# Side-chain swaps in a minibinder against Anaerospora IscA

A protein surface built from β-strands and loops sets a binder a mixed chemical problem: backbone groups need hydrogen-bond partners, nonpolar side chains need cover, and charges of both signs must be accommodated close together. The site examined here, on the Fe-S cluster assembly iron-binding protein IscA from Anaerospora, was such a surface.

Target sequence: MFIIEQAAAKYINARSGSVVVSLKLEPAMGGCACSARHITGSYLPVITLGPPTEPDQYNQVSIDDITVFYAPNIQPKADYPSMVIRMKKMLLWSWLEIEGAKPIASFK

Starting minibinder, 66 residues: ENFASISFDPKKNKLIFEVYDKNGNLLARKELDKTATSVTVELASGEVYDFDFHLEGDRLPLSYEQ

Predicted structure:
């Protein structure tokens, strides 16, 4: 399900020991109010340090003594064996990213 | 609120279009030709949706009519 890059695991273990993989709505660009069709934005997976305020909203899995809370709709792409949690750095900033998740859109 | 997802299965050479509810339960699954840009889906509720889509990297621009 998830693979945690060594640098990311060190970062997580130094702080919280857990992470939250959630979905952030990216609004749709364009669309016409005169159309009968609805246009939706994409949900992108985002990752933050855990634990979450409302853990009941998430699935859990333990990987290398790290608890990964993740939204129920998050899954790896069909041709990927696992999603990868990576550590990114730029100048003085470090952050976590997740790669290999399926693209998702919401609708009603 | 429901969710749609699409992925490419290289072993089958097909697009996989799936619909889930907010809890992650699968409501519909379709295998489509890799060049497909639309799909009609009937959910377990009996609701029918006509989706237009295309895959842009990690994004799924989606429009629909019920």
């Amino acid at each position: 399900m998830f693979i945690i890059e060594q640098a990311a695991a060190k970062y997580i273990n130094a702080r919280s020991g857990s992470v939250v993989v959630s979905l952030k709505l990216e609004p749709a660009m364009g669309g016409c109010a005169c159309s009968a069709r609805h246009i939706t934005g994409s949900y992108l997976p985002v990752i933050t340090l855990g634990p979450p305020t409302e853990p009941d909203q998430y699935n859990q899995v333990s990987i290398d003594d790290i608890t990964v809370f993740y939204a129920p709709n998050i899954q790896p792409k069909a041709d990927y064996p696992s999603m990868v949690i990576r550590m990114k750095k730029m100048l003085l900033w470090s952050w976590l990213e997740i790669e290999g998740a399926k693209p998702i859109a919401s609708f009603k | 609120e429901n969710f749609a997802s699409i992925s490419f299965d290289p072993k089958k050479n097909k697009l996989i279009f799936e619909v889930y509810d907010k809890n992650g339960n699968l409501l519909a699954r379709k295998e489509l030709d890799k060049t497909a840009t639309s799909v009609t889906v009937e959910l377990a509720s009996g609701e029918v949706y006509d989706f237009d889509f295309h895959l842009e990297g990690d994004r799924l621009p989606l429009s629909y009519e019920q």

All structures and binding changes were computed from modelled complexes, and none was measured. Each mutant was made from, and compared with, the working design, meaning the best design up to that point. Swaps always refer to binder residues.

## E18W/E65Y

The E18W/E65Y mutant was expected to be a weaker binder than the starting design and was dropped. It replaced glutamates on strands 2 and 6 with large aromatic residues. Neither design could be placed reliably on the target, so contacts could not explain the decline.

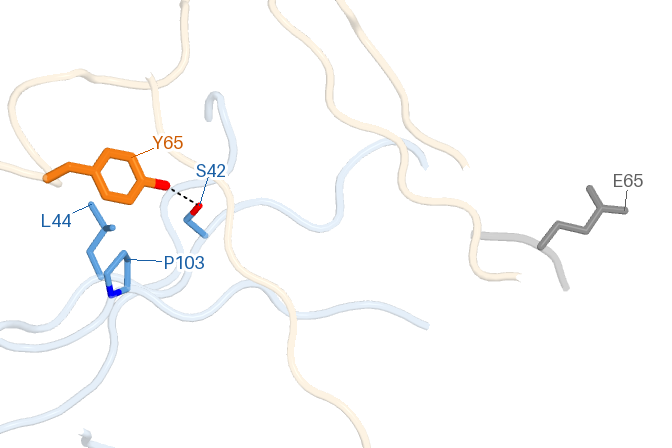
E65Y near target S42, L44 and P103, with the old binder laid onto the new pose, the old side chain in gray, the new one in orange and target residues in blue. These views use one predicted model apiece and draw its polar contacts as dashes; the text goes by what most predictions agree on, which may be fewer bonds.

## A4V

A4V left predicted binding about the same and was not kept. Valine generally suits a β-strand better than alanine does, but this swap on strand 1 still left the binder without a well-defined position on the target.

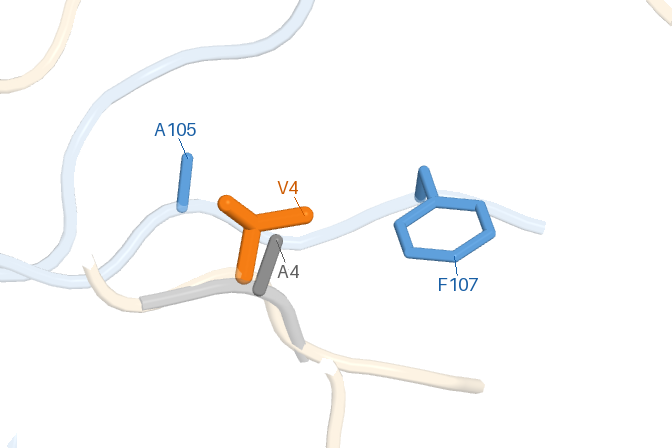
A4V beside target A105 and F107.

## K14L

No appreciable change in affinity was expected from K14L. Trading a positive charge on strand 2 for a nonpolar side chain left the binding mode uncertain, and the starting sequence remained the working design.

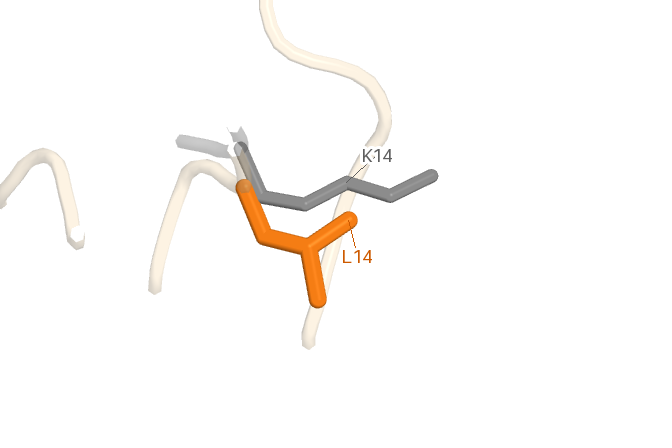
K14L, with no target residue close enough to be drawn.

## F51I/R59M

F51I/R59M was predicted to impair binding and was discarded. It removed an aromatic ring from strand 5 and a positive charge from strand 6. With the docking unresolved before and after, the cause remained unclear.

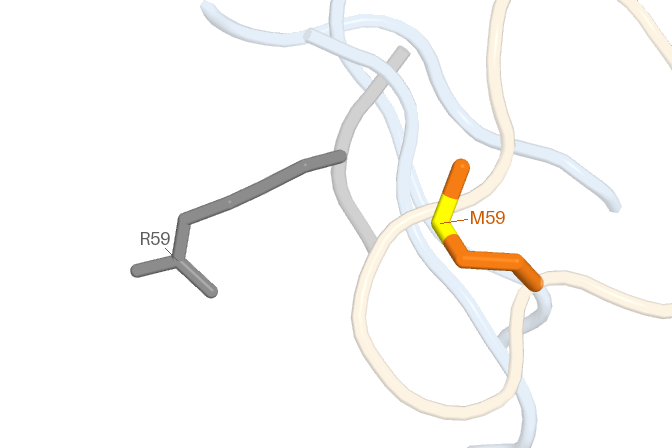
R59M, with the old binder laid onto the new pose and no target residue near enough to be drawn.

## S7D

S7D was predicted to improve binding, and the mutant became the working design. The binder now adopted a credible pose, in which D7 on strand 1 lay against target K77, A78 and K102 and hydrogen-bonded to the backbone of A78. A short carboxylate can accept a backbone hydrogen bond while complementing nearby lysines, which probably helped to locate the strand.

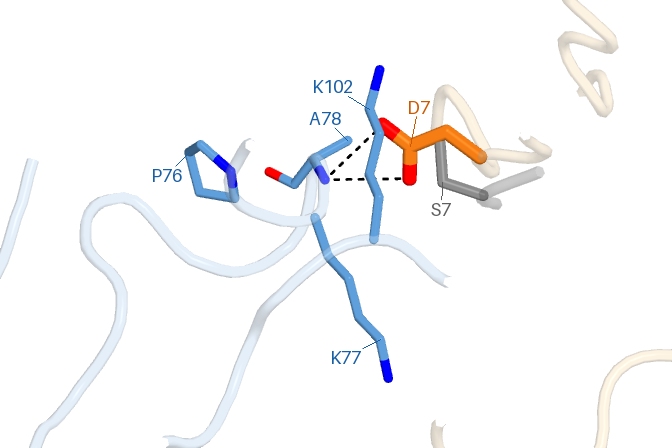
S7D among target P76, K77, A78 and K102.

## S5D/S63N

With S5D/S63N, the modelled interface deteriorated sharply, and neither swap was kept. S5 on strand 1 had grazed target K102, P103 and I104, while S63 on strand 6 had made a backbone hydrogen bond to target R37 and rested on I39. The mutant had no dependable pose. Larger polar groups may have fitted poorly at either position, but their effects were not separated.

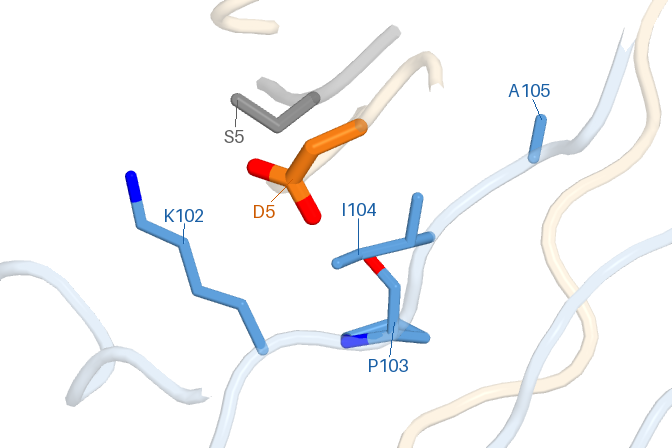
S5D next to target K102, P103, I104 and A105.

## D9S

Predicted binding was essentially unchanged by D9S, so the working design stayed as it was. D9 on strand 1 had lacked a consistent partner, whereas S9 hydrogen-bonded to target D79, which binder P10 and K11 also reached. Removing a like charge plausibly allowed this approach. Binder R59, however, lost its contact with target L44, which may have offset the gain.

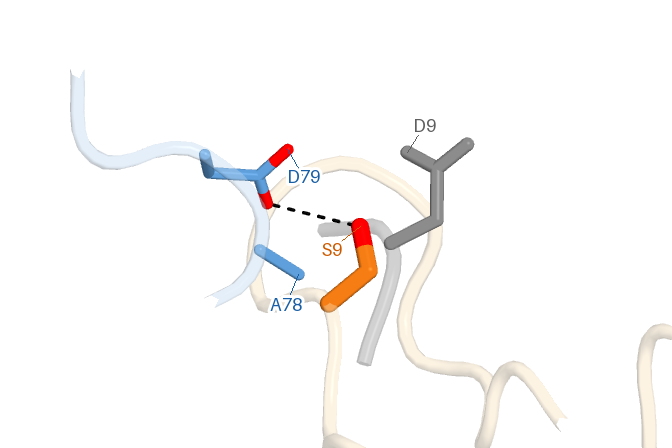
D9S beside target A78 and D79.

## D58W

The D58W mutant was expected to be a much weaker binder and was rejected. D58, in a loop, had made only glancing contact with target Y43, L44 and P103. Although these neighbours were largely nonpolar, tryptophan left the complex poorly defined. Its bulk may not have fitted, or the loop may have depended on aspartate for its shape.

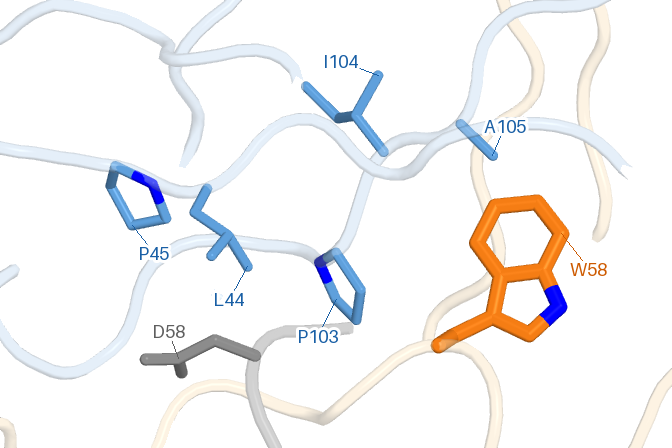
D58W laid onto the earlier design's pose, near target L44, P45, P103, I104 and A105.

## N2R/L60F

N2R/L60F was expected to enhance affinity, and both swaps were carried forward. On strand 1, R2 preserved the backbone pairing and packing with target F107. On strand 6, F60 retained the backbone hydrogen bond to target S42 and covered P103, I104 and A105, as leucine had. Binder I6 gained contact with target P103, while R59 left target S42 and L44. The aromatic ring may have filled the nonpolar patch more fully, although neither swap was tested alone.

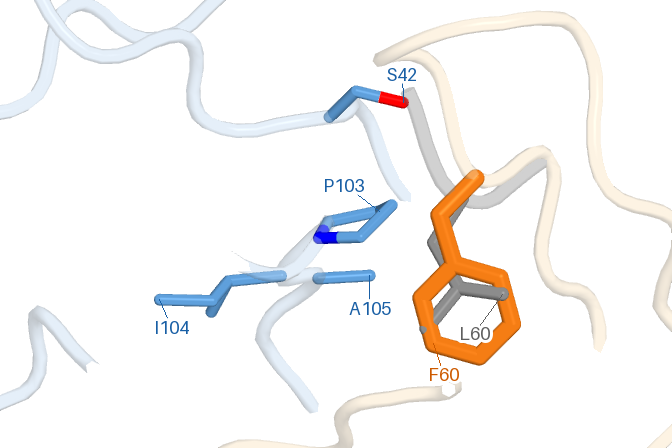
L60F with target S42, P103, I104 and A105.

## E1R/E18R/R59S

E1R/E18R/R59S was predicted to impair binding severely and was set aside. In the working design, terminal E1 had hydrogen-bonded to target S106, E18 on strand 2 had formed a salt bridge with target K102, and R59 on strand 6 had formed another with target E26. The mutant could no longer be docked with confidence. Charge reversal opposite K102 was a plausible contributor, but it was not isolated.

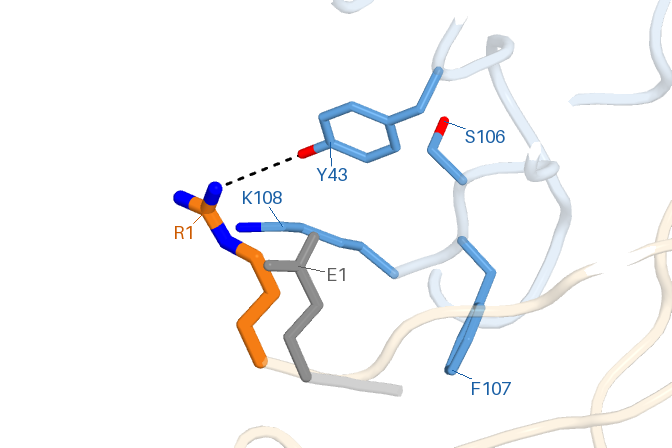
E1R near target Y43, S106, F107 and K108.

## D9S/R59L

The modelled interface improved with D9S/R59L, which became the working design. S9 again hydrogen-bonded to target D79, while L59 gave up the salt bridge to target E26 without finding a stable partner. The pose shifted, bringing binder K11 onto D79 and giving binder S5 a hydrogen bond to target K102. Binder I6, Y49 and D50 lost contacts with target P103, K108 and R37, respectively. Because D9S alone had been neutral in an earlier design, the benefit may have depended on R59L or on the intervening swaps.

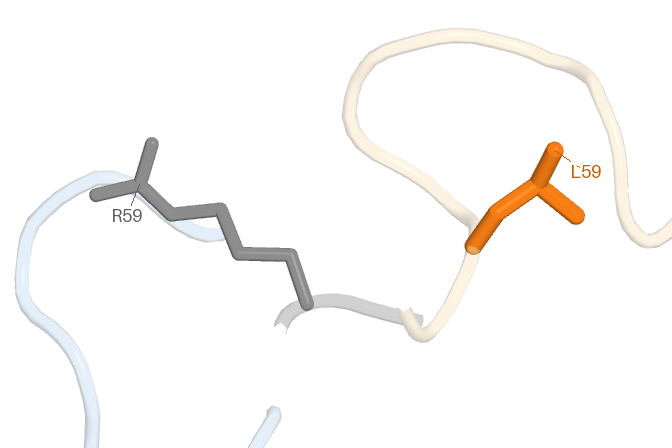
R59L, with the old binder laid onto the new pose and no target residue within drawing range.

## D7V/Y64L

D7V/Y64L was expected to reduce affinity greatly and was not retained. Valine removed the carboxylate that had sat between target K77 and K102 and bonded to the A78 backbone, whereas Y64 on strand 6 had made no persistent contact. No reliable pose remained. The earlier contacts pointed to the loss of D7, though a contribution from Y64L could not be excluded.

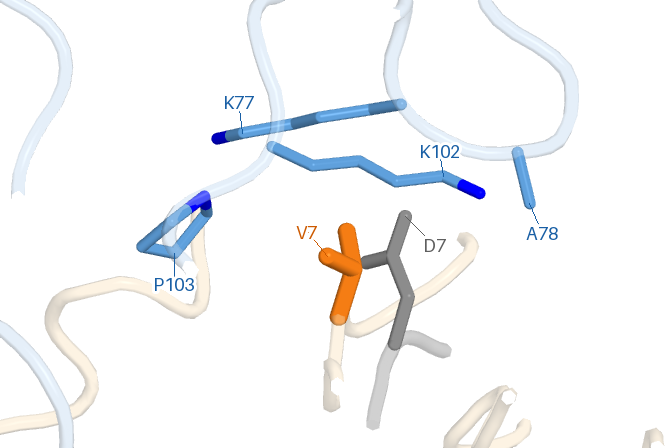
D7V among target K77, A78, K102 and P103.

## I6A/D50N/P61F

The I6A/D50N/P61F mutant was expected to be a stronger binder and replaced the working design. None of the three original residues had been in steady contact with the target. A6 on strand 1 stayed clear of it, N50 on strand 5 made a backbone hydrogen bond to target R37, and F61 on strand 6 brushed target S42.

The pose moved again, adding salt bridges from binder D7 to target K102 and from binder D52 to target R37, and setting L59 against target L44. Removing a proline may have regularized strand 6, but the gain could be assigned only to the three swaps together.

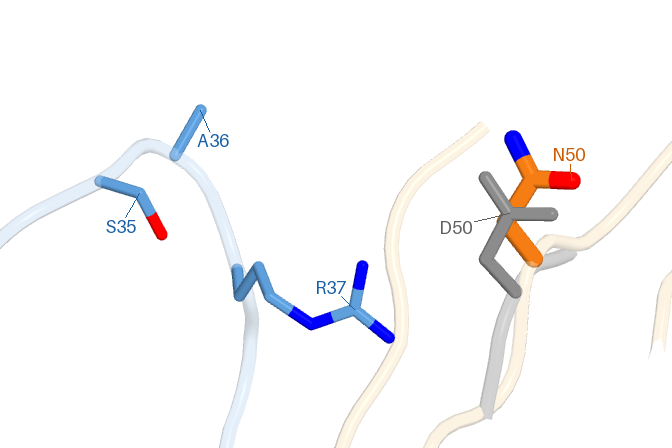
D50N beside target S35, A36 and R37.

## E18I/D52N/Y64E

E18I/D52N/Y64E caused a large deterioration in the modelled interface and was dropped. I18 and N52 lost the salt bridges to target K102 and R37, respectively. Y64 had by now paired with the backbone of target H38, packed against H38 and F107 and hydrogen-bonded to the K108 backbone, whereas E64 only skimmed R37 and H38. Binder F3 and A4 also lost packing, and Y20 exchanged a hydrogen bond to target K102 for contact with N73. Lost charge pairing and lost aromatic cover may both have mattered.

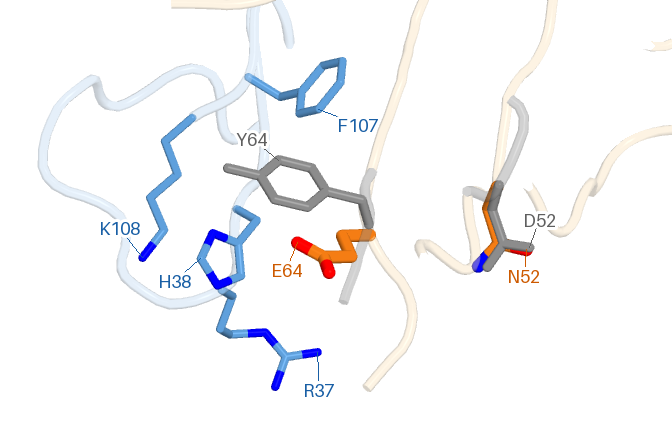
Y64E and D52N with target R37, H38, F107 and K108.

## S9R

A much weaker binder was expected from S9R, and serine was retained. S9 had hydrogen-bonded to target D79, but with arginine the binder's placement became uncertain, despite the potential for a salt bridge. Since aspartate had earlier performed about as well as serine, size probably mattered more than charge here.

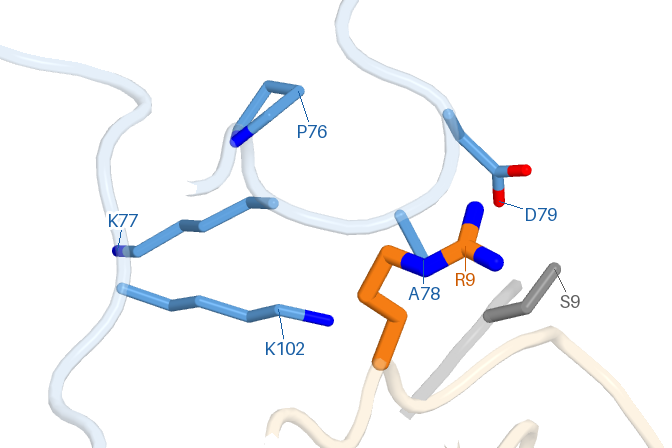
S9R laid onto the earlier design's pose, near target P76, K77, A78, D79 and K102.

## R2Q/D7V

R2Q/D7V was predicted to impair binding substantially and was rejected. Q2 kept the backbone pairing and packing with target F107. V7 lay against target K77, A78, K102 and P103 but could form neither the A78 hydrogen bond nor the K102 salt bridge. Binder S5 switched its hydrogen bond from K102 to the P103 backbone, and new contacts from binder P10 and K22 did not compensate. The loss of D7 was the likelier cause, although D7V was never tested alone.

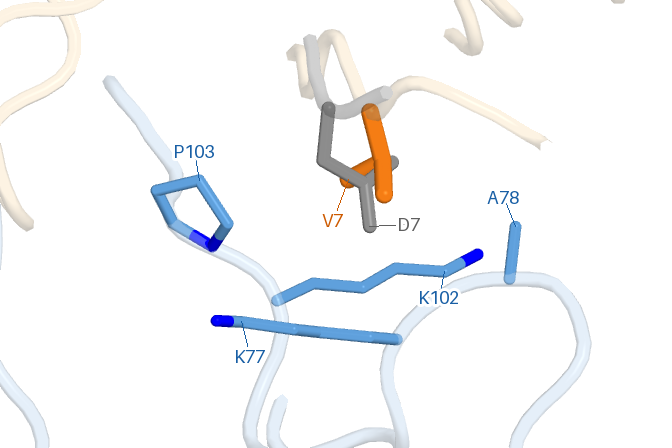
D7V facing target K77, A78, K102 and P103.

## The resulting design

The best design overall was the one obtained with I6A/D50N/P61F. It carried N2R/I6A/S7D/D9S/D50N/R59L/L60F/P61F relative to the start, had a confidently modelled interface and was expected to be a far stronger binder.

Final sequence: ERFASADFSPKKNKLIFEVYDKNGNLLARKELDKTATSVTVELASGEVYNFDFHLEGDLFFLSYEQ

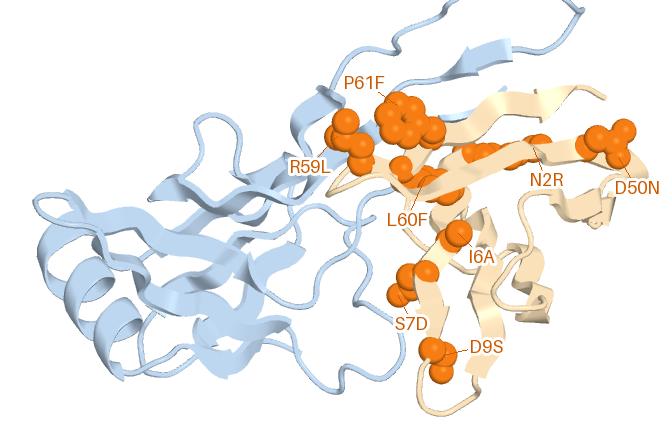
The whole final complex, with the target in pale blue, the binder in pale orange and side chains that differ from the start as orange spheres.

## What the predictions favored

The predictions favored a binder that paired strands 1 and 6 with the target backbone: R2 and A4 with target F107 and A105, and L62 and Y64 with target T40 and H38. Aromatic side chains accompanied this pairing, with binder F60 over target P103 to A105, F3 on target Y43 and I104, and Y49, F51 and Y64 around target F107.

Acidic side chains were favored opposite the target's basic residues. The clearest case was aspartate at binder position 7, which engaged the A78 backbone and, along with E18, target K102. Binder D52 and E65 similarly met target R37. Position 9, beside target D79, suited a small polar residue.

The predictions argued against arginine at position 9 and tryptophan at position 58, even though the neighbouring target residues looked complementary. With less certainty, because the swaps came in groups, they also disfavored removing the acids at positions 7, 18 and 52, replacing Y64, or enlarging the serines at positions 5 and 63.